# Side-chain replacements in a nanobody against a BrnT family toxin

The starting design was a 120-residue nanobody (VHH), modelled with all three complementarity-determining regions (CDRs) against a bacterial toxin of the BrnT family.

Target sequence: MDVYFVLNGVTFVWNEEKAWINPSNHDGVTFQQATEAFFDPFLVVVDASRNDEQRDAVIGLDRRWNLLYVVYIERENDIIRIISARKATRKEREYYES

Starting design: EVQLVESGGGVVQPGGSLRLSCAASGFTISDYFLYWYRQAAGIERELIASINLFNITWYVDSVKGRFTISRDNSENTMYLQMNSLRAEDTGLYYCAARPAYVSGGKKFYWGQGTLVTVSS

The two are predicted to dock like this:
Amino acid sequence: MDVYFVLNGVTFVWNEEKAWINPSNHDGVTFQQATEAFFDPFLVVVDASRNDEQRDAVIGLDRRWNLLYVVYIERENDIIRIISARKATRKEREYYES
Amino acid sequence: EVQLVESGGGVVQPGGSLRLSCAASGFTISDYFLYWYRQAAGIERELIASINLFNITWYVDSVKGRFTISRDNSENTMYLQMNSLRAEDTGLYYCAARPAYVSGGKKFYWGQGTLVTVSS
Repeated sequence: MDVYFVLNGVTFVWNEEKAWINPSNHDGVTFQQATEAFFDPFLVVVDASRNDEQRDAVIGLDRRWNLLYVVYIERENDIIRIISARKATRKEREYYES
Repeated sequence: EVQLVESGGGVVQPGGSLRLSCAASGFTISDYFLYWYRQAAGIERELIASINLFNITWYVDSVKGRFTISRDNSENTMYLQMNSLRAEDTGLYYCAARPAYVSGGKKFYWGQGTLVTVSS
């Protein structure tokens, strides 16, 4: 079942079951928290494609200054589907800060 | 050759409005993050507004609700609509751009600036 979430006029969507389990797999990171990374003015986009699926990820800061890695797909009508979210690794943080 | 050229600066009374333009050449702005910075005399350049490839905008608190960043990909031009201008908004305004994807590098490209003076 898809859940729609609006933050500051931007529509996000995700699978309810994936969102529910994401914090237990990723140090408490929620999909609601992950939407905040898209508002970081200095976010960067990286390729996150797997198994012939074209995917990108944003690396960006949430409101509490945690650096997140958020896999997403851009849908029609400017909707952003969140696939997974986690804290950035040390290497990803070094790249973000370089 | 990448170029950004600002225009639209000028002298205006407090409470007035200006619209700044940033015309880009040498790249297509749709694949770039776009920024407006300003620099008052004696102060470091500060980020005041940005718009990313998702059309998500960010504003520093001092301009939120008064300034609006936008882009027109067909004209390859970014804009800053400035309303309810105050004396503290006086400064040199720069547009800047960088590629959205890491594969394009992280280099910022800068315009030369356009002066905005708000005086009473």

Residues are numbered sequentially along each chain, not by an antibody scheme. The target loop from Pro41 to Leu43 lay against Phe33 and Tyr35 of CDR1, framework Leu47, Trp58 of CDR2, and Arg98 and Phe108 of CDR3. The binder's Asn52, Phe54 and Ile56 met the target helix bearing Phe38 and Phe39. CDR3 residues 100 to 102 ran along the target strand around Val45, while the binder's Lys106 reached the toxin's C-terminal end.

All structures and outcomes described here were predicted computationally, and none was verified by experiment. Each mutant was compared with the parent sequence, meaning the best design up to that point.

## Ala100Arg

Replacing Ala100 in CDR3 with arginine strengthened the modelled interaction. Alanine had offered only a backbone hydrogen bond to target Val45. Arginine lay against that valine, formed salt bridges with target Asp56 and Glu74, and hydrogen-bonded to target Tyr72. Pairing a long, positive side chain with these acids probably outweighed the contacts lost by the binder's Val102. This mutant became the parent sequence.

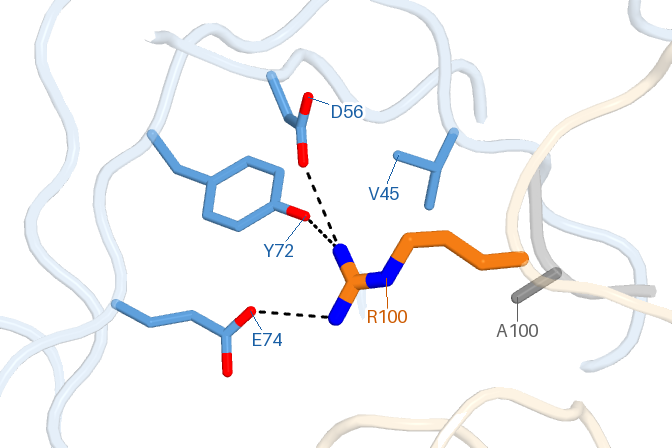
Ala100Arg, with the old side chain in gray, the new one in orange, and target Val45, Asp56, Tyr72 and Glu74 in blue. Here and below, any dashes link polar atoms that lie close in one sampled model; the text follows the consensus of the predictions, so the two can differ.

## Phe54His

The CDR2 mutant Phe54His scored below the parent sequence and was set aside. Phenylalanine had nestled among target Phe38, Val58, Tyr72, Glu74 and Ile80. Histidine added hydrogen bonds to Tyr72 and Glu74 but lost touch with Phe38 and Val58, suggesting that polar bonds were a poor exchange for nonpolar contact in this pocket.

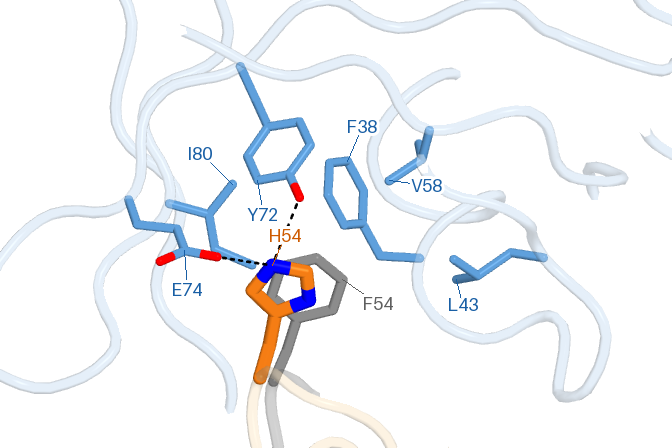
Phe54His among target Phe38, Val58, Tyr72, Glu74 and Ile80.

## Phe33His

With Phe33His in CDR1, the modelled interaction was essentially unchanged, and the parent sequence stayed as it was. Phenylalanine had touched target Leu43 and Val45, whereas histidine kept only Leu43. A smaller, more polar ring appeared tolerable here.

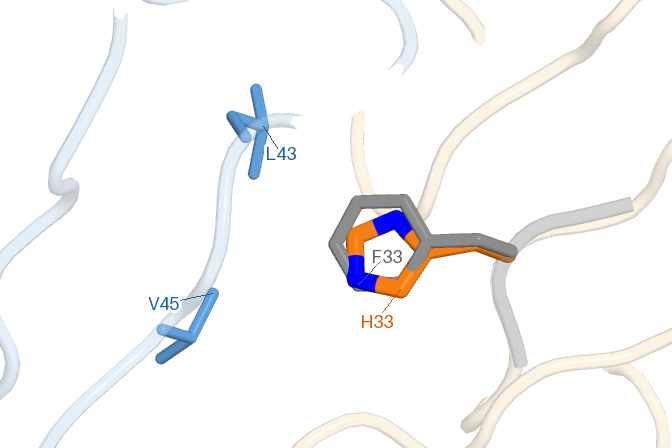
Phe33His beside target Leu43 and Val45.

## Phe54Tyr

The modelled interaction became far weaker with Phe54Tyr, which was not kept. Tyrosine preserved most of the pocket contacts and hydrogen-bonded to target Tyr72, but no longer met target Val58. The binder's Lys106 also lost its bond to the backbone of target Phe42. The added hydroxyl may have been difficult to accommodate in a close-fitting, largely nonpolar site.

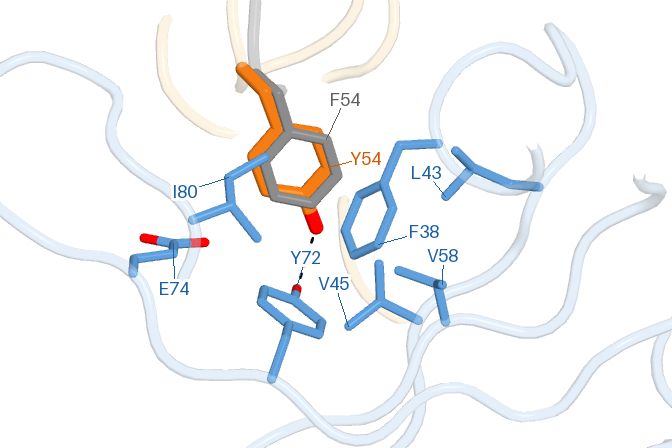
Phe54Tyr with target Phe38, Val58, Tyr72, Glu74 and Ile80.

## Leu53Val

Leu53Val, in CDR2, scored above the parent sequence. Leucine had only grazed target Val45, and valine made no persistent contact with the target, so direct contacts did not explain the gain. The shorter, β-branched side chain may have influenced how the loop sat. The replacement was carried forward, making the parent sequence Leu53Val + Ala100Arg.

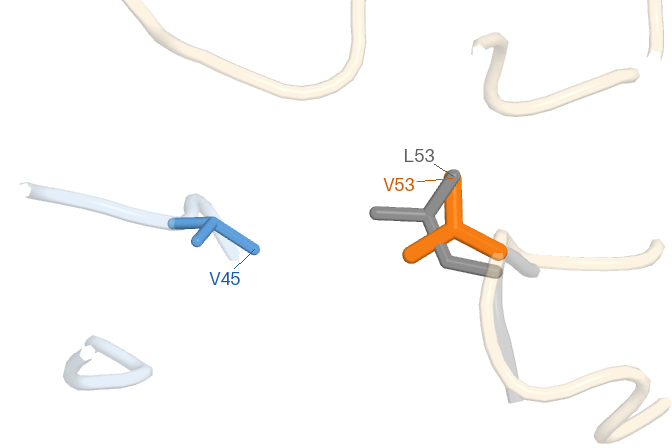
Leu53Val near target Val45.

## Arg98Asp

Reversing a CDR3 charge with Arg98Asp greatly weakened the modelled interaction. Arginine had donated a hydrogen bond to the backbone of target Leu43, which the short, negative aspartate could not do. Further along CDR3, Val102 lost contact with target Val44, and Lys106 lost its bond to target Tyr96. Arg98, which was retained, may therefore have helped to seat the whole loop.

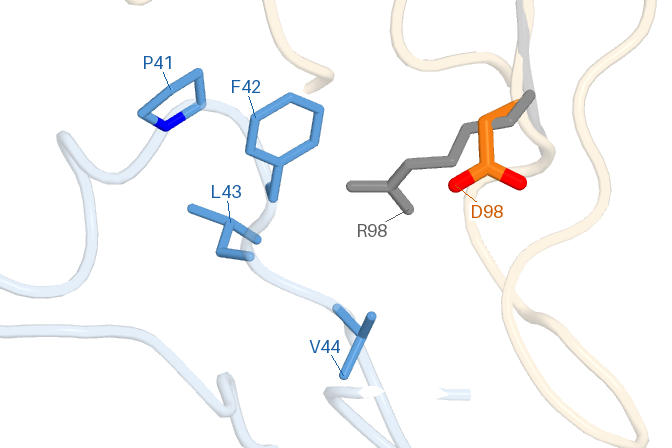
Arg98Asp opposite target Pro41, Phe42, Leu43 and Val44.

## Phe33Glu

The Phe33Glu mutant fell below the parent sequence and was dropped. Where the phenyl ring had rested on target Leu43 and Val45, glutamate merely brushed Leu43. Backbone hydrogen bonds were both gained and lost along CDR3, but the likelier cost was placing a negative charge beside nonpolar side chains.

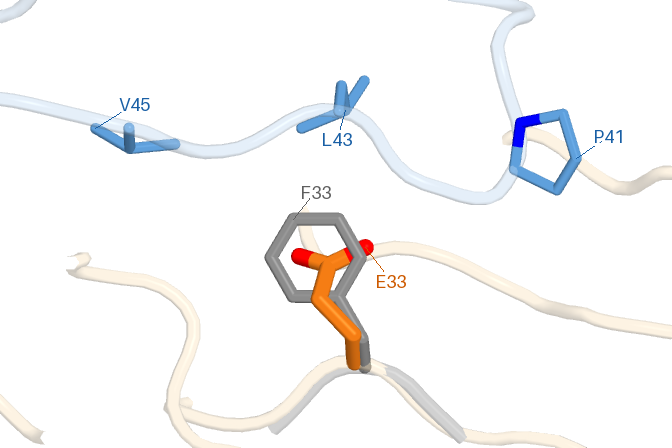
Phe33Glu beside target Pro41, Leu43 and Val45.

## Arg100Leu

Exchanging Arg100 for leucine made the modelled interaction weaker, so arginine stayed. Leucine still touched target Val45, but could supply neither the hydrogen bond to target Tyr72 nor the salt bridge to target Glu74. Alanine and leucine had now both scored below arginine, pointing to its charged tip as the useful feature.

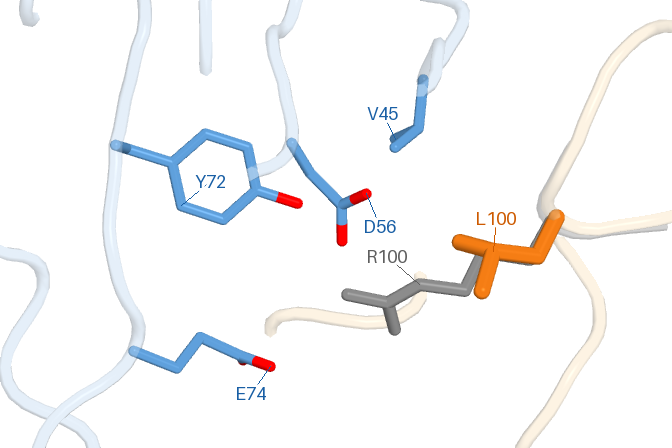
Arg100Leu with target Val45, Asp56, Tyr72 and Glu74.

## Tyr101Thr

Tyr101Thr in CDR3 scored about level with the parent sequence and was not adopted. Tyrosine had lain across target Val45, Val46 and Asp56, hydrogen-bonding to the aspartate, while threonine found no regular partner. The contacts did not account for this tolerance, a reminder that a side chain can touch the target extensively and yet be replaceable.

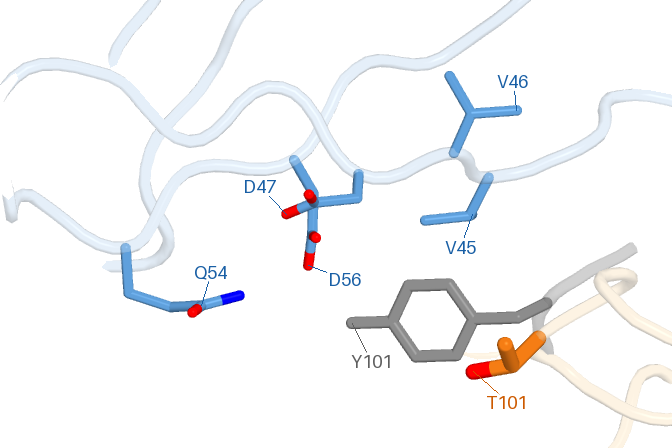
Tyr101Thr near target Val45, Val46, Asp47, Gln54 and Asp56.

## Tyr35Phe

Removing a CDR1 hydroxyl through Tyr35Phe weakened the modelled interaction. Tyrosine had hydrogen-bonded to the backbone of target Pro41 and leaned against target Phe42. Phenylalanine only skimmed Pro41, and the binder's Lys106 and Phe108 also lost their hold on Phe42. The hydroxyl seemed to help position this target loop, and tyrosine was retained.

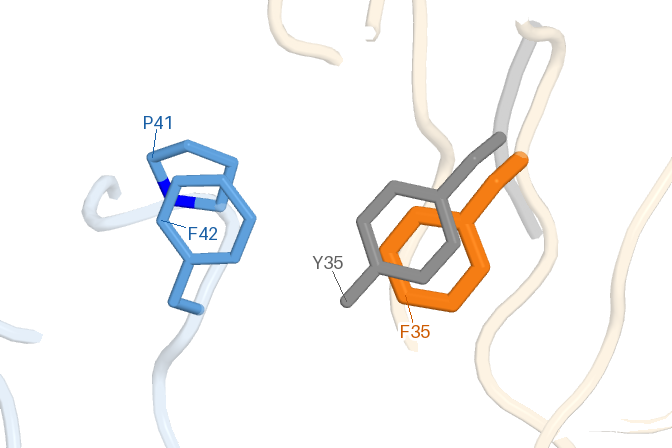
Tyr35Phe facing target Pro41 and Phe42.

## Ser50Met

The CDR2 replacement Ser50Met scored far below the parent sequence and was discarded. Serine had scarcely reached target Pro41, whereas methionine made firm contact with it. No lost contact explained the drop. One possibility is that the larger side chain crowded the space where the proline sat among the binder's Tyr35, Leu47 and Trp58.

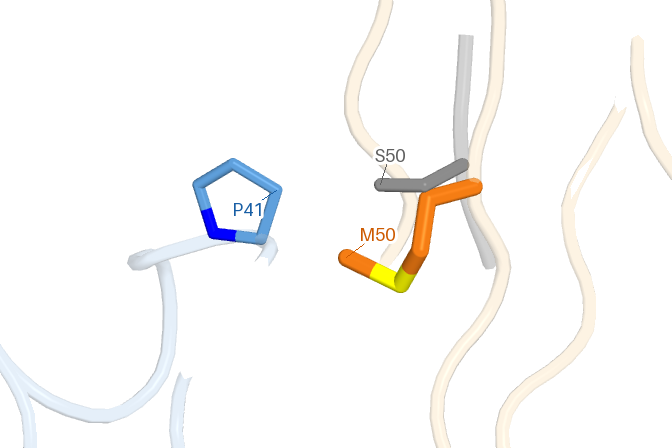
Ser50Met next to target Pro41.

## Gly105His

Gly105His made no appreciable difference to the modelled interaction and was not carried forward. This CDR3 glycine had made only glancing contact with target Ser98, and histidine formed nothing lasting. The position probably lay at the rim of the interface, with room for a side chain.

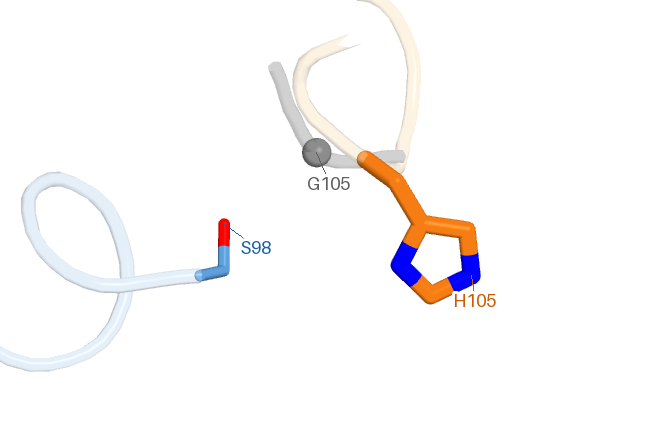
Gly105His near target Ser98.

## Arg98His

With histidine in place of Arg98, the mutant scored below the parent sequence and was rejected. The hydrogen bond to the backbone of target Leu43 disappeared, and the binder's Tyr35, Leu47 and Phe54 each lost some contact with the same target loop. Histidine presumably lacked arginine's reach. Its smaller penalty relative to aspartate may reflect the absence of a negative charge.

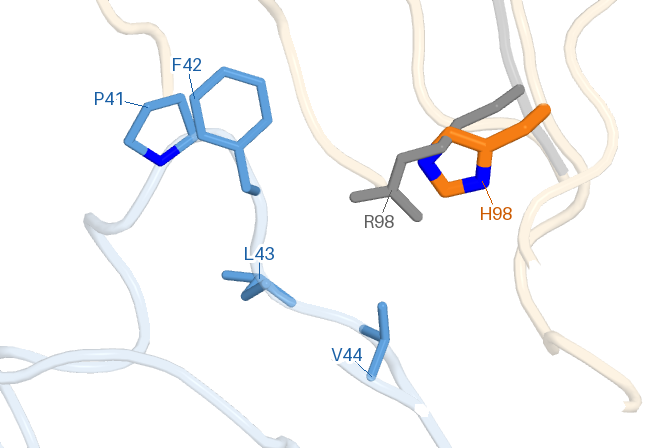
Arg98His opposite target Pro41, Phe42, Leu43 and Val44.

## Phe54Leu

The Phe54Leu mutant was roughly on a par with the parent sequence, which kept phenylalanine. Leucine maintained contact with target Phe38, Tyr72 and Glu74 while giving up Leu43, Val58 and Ile80. Set beside histidine and tyrosine, this result suggested that nonpolar character mattered more than an aromatic ring, and that losing Val58 was not in itself costly.

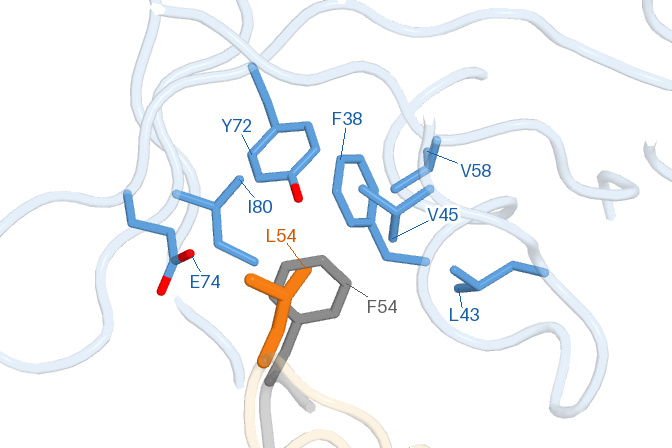
Phe54Leu among target Phe38, Leu43, Val58, Tyr72, Glu74 and Ile80.

## Ile56Val

Shortening Ile56 in CDR2 to valine gave a weaker modelled interaction, and isoleucine remained. It had spanned target Val10, Phe38 and Phe39, but valine, one carbon smaller, reached only Phe39. Covering this hydrophobic patch apparently depended on the extra length.

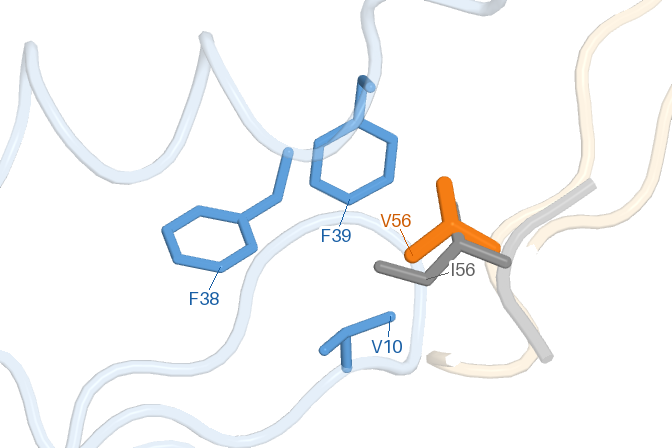
Ile56Val against target Val10, Phe38 and Phe39.

## Phe33His with Leu53Val + Ala100Arg

Phe33His was tried again, now with Val53 present, and scored above the parent sequence. The contacts offered no clear reason: phenylalanine's packing against target Leu43 and Val45 became marginal with histidine, and the binder's Arg100 lost its hydrogen bond to target Tyr72. As the same replacement had been neutral alongside Leu53, its effect may have depended on position 53, although variation between predictions could also have contributed. His33 joined the parent sequence.

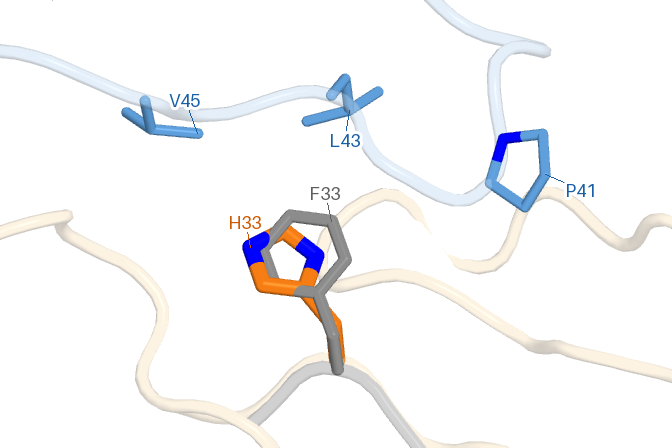
Phe33His with target Pro41, Leu43 and Val45.

## Phe54Asn

Phe54Asn scored far below the parent sequence and was not kept. Phenylalanine had been surrounded by target Phe38, Leu43, Val45, Val58, Tyr72, Glu74 and Ile80. The mutant could not be placed reliably on the target, so its contacts were unknown. A small, polar amide would be expected to suit this pocket poorly, consistent with the other polar replacements here.

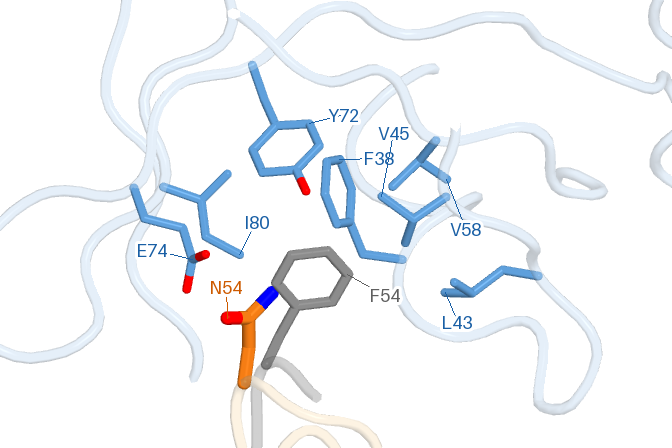
Phe54Asn laid onto the pose of the parent sequence, with target Phe38, Val58, Tyr72, Glu74 and Ile80.

## Tyr35Arg

The modelled interaction weakened when Tyr35 became arginine, so tyrosine stayed. Arginine reproduced both the hydrogen bond to the backbone of target Pro41 and the contact with target Phe42. However, the binder's Lys106 and Phe108 parted from Phe42, as they had in Tyr35Phe, and Lys106 also left target Val44. Organizing these neighbors may require the ring and hydroxyl together.

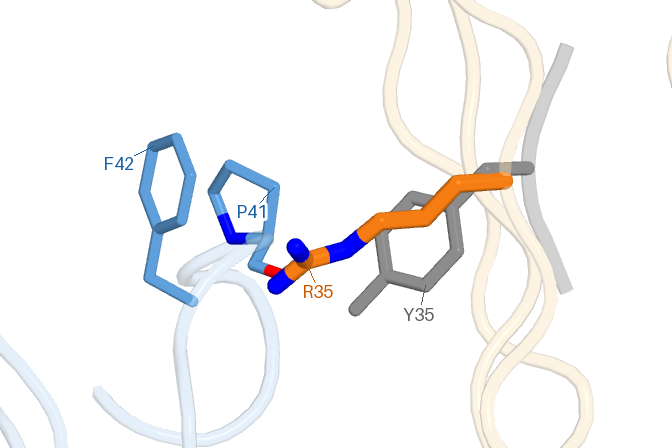
Tyr35Arg facing target Pro41 and Phe42.

## Trp58Ile

Trp58Ile in CDR2 left the modelled interaction much as it was and was not adopted. Tryptophan had rested against target Pro41. Isoleucine did likewise and also reached target Phe39, while the binder's Tyr35 gained packing against the proline. A smaller hydrophobic side chain seemed sufficient.

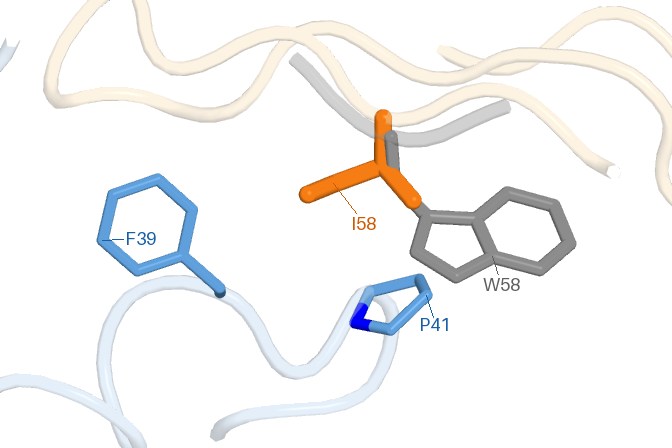
Trp58Ile beside target Phe39 and Pro41.

## Phe33His + Leu53Val + Ala100Arg

The best design of the series carried Phe33His + Leu53Val + Ala100Arg. It scored far above the starting design, and its interface was predicted with confidence.

Final design: EVQLVESGGGVVQPGGSLRLSCAASGFTISDYHLYWYRQAAGIERELIASINVFNITWYVDSVKGRFTISRDNSENTMYLQMNSLRAEDTGLYYCAARPRYVSGGKKFYWGQGTLVTVSS

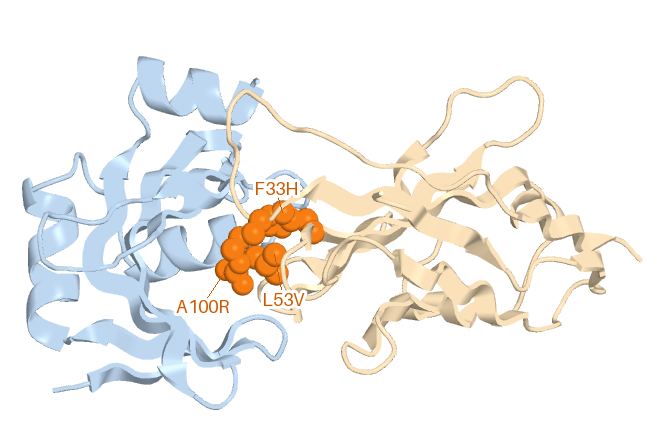
The whole final complex, with the target in pale blue, the binder in pale orange, and the side chains of Phe33His + Leu53Val + Ala100Arg as orange spheres.

## What the predictions favored against this target

The predictions favored a hydrophobic anchor in CDR2. Binder position 54 accepted phenylalanine or leucine in the pocket by target Phe38 and Tyr72, and position 56 did better with isoleucine than valine over target Val10, Phe38 and Phe39.

Around this anchor, they favored specific polar side chains on the binder: tyrosine at 35 for the backbone of target Pro41, arginine at 98 for the backbone of target Leu43, and arginine at 100 for the acidic patch around target Glu74. Valine at 53, and histidine at 33 in its company, were also preferred despite making little contact. Binder positions 58, 101 and 105 each tolerated the one alternative tried.

The choices to avoid in the binder were polar groups at 54, a negative charge at 33, a side chain as bulky as methionine at 50, and giving up Tyr35, Arg98 or Arg100. The heaviest predicted penalties came from tyrosine or asparagine at 54, aspartate at 98 and methionine at 50.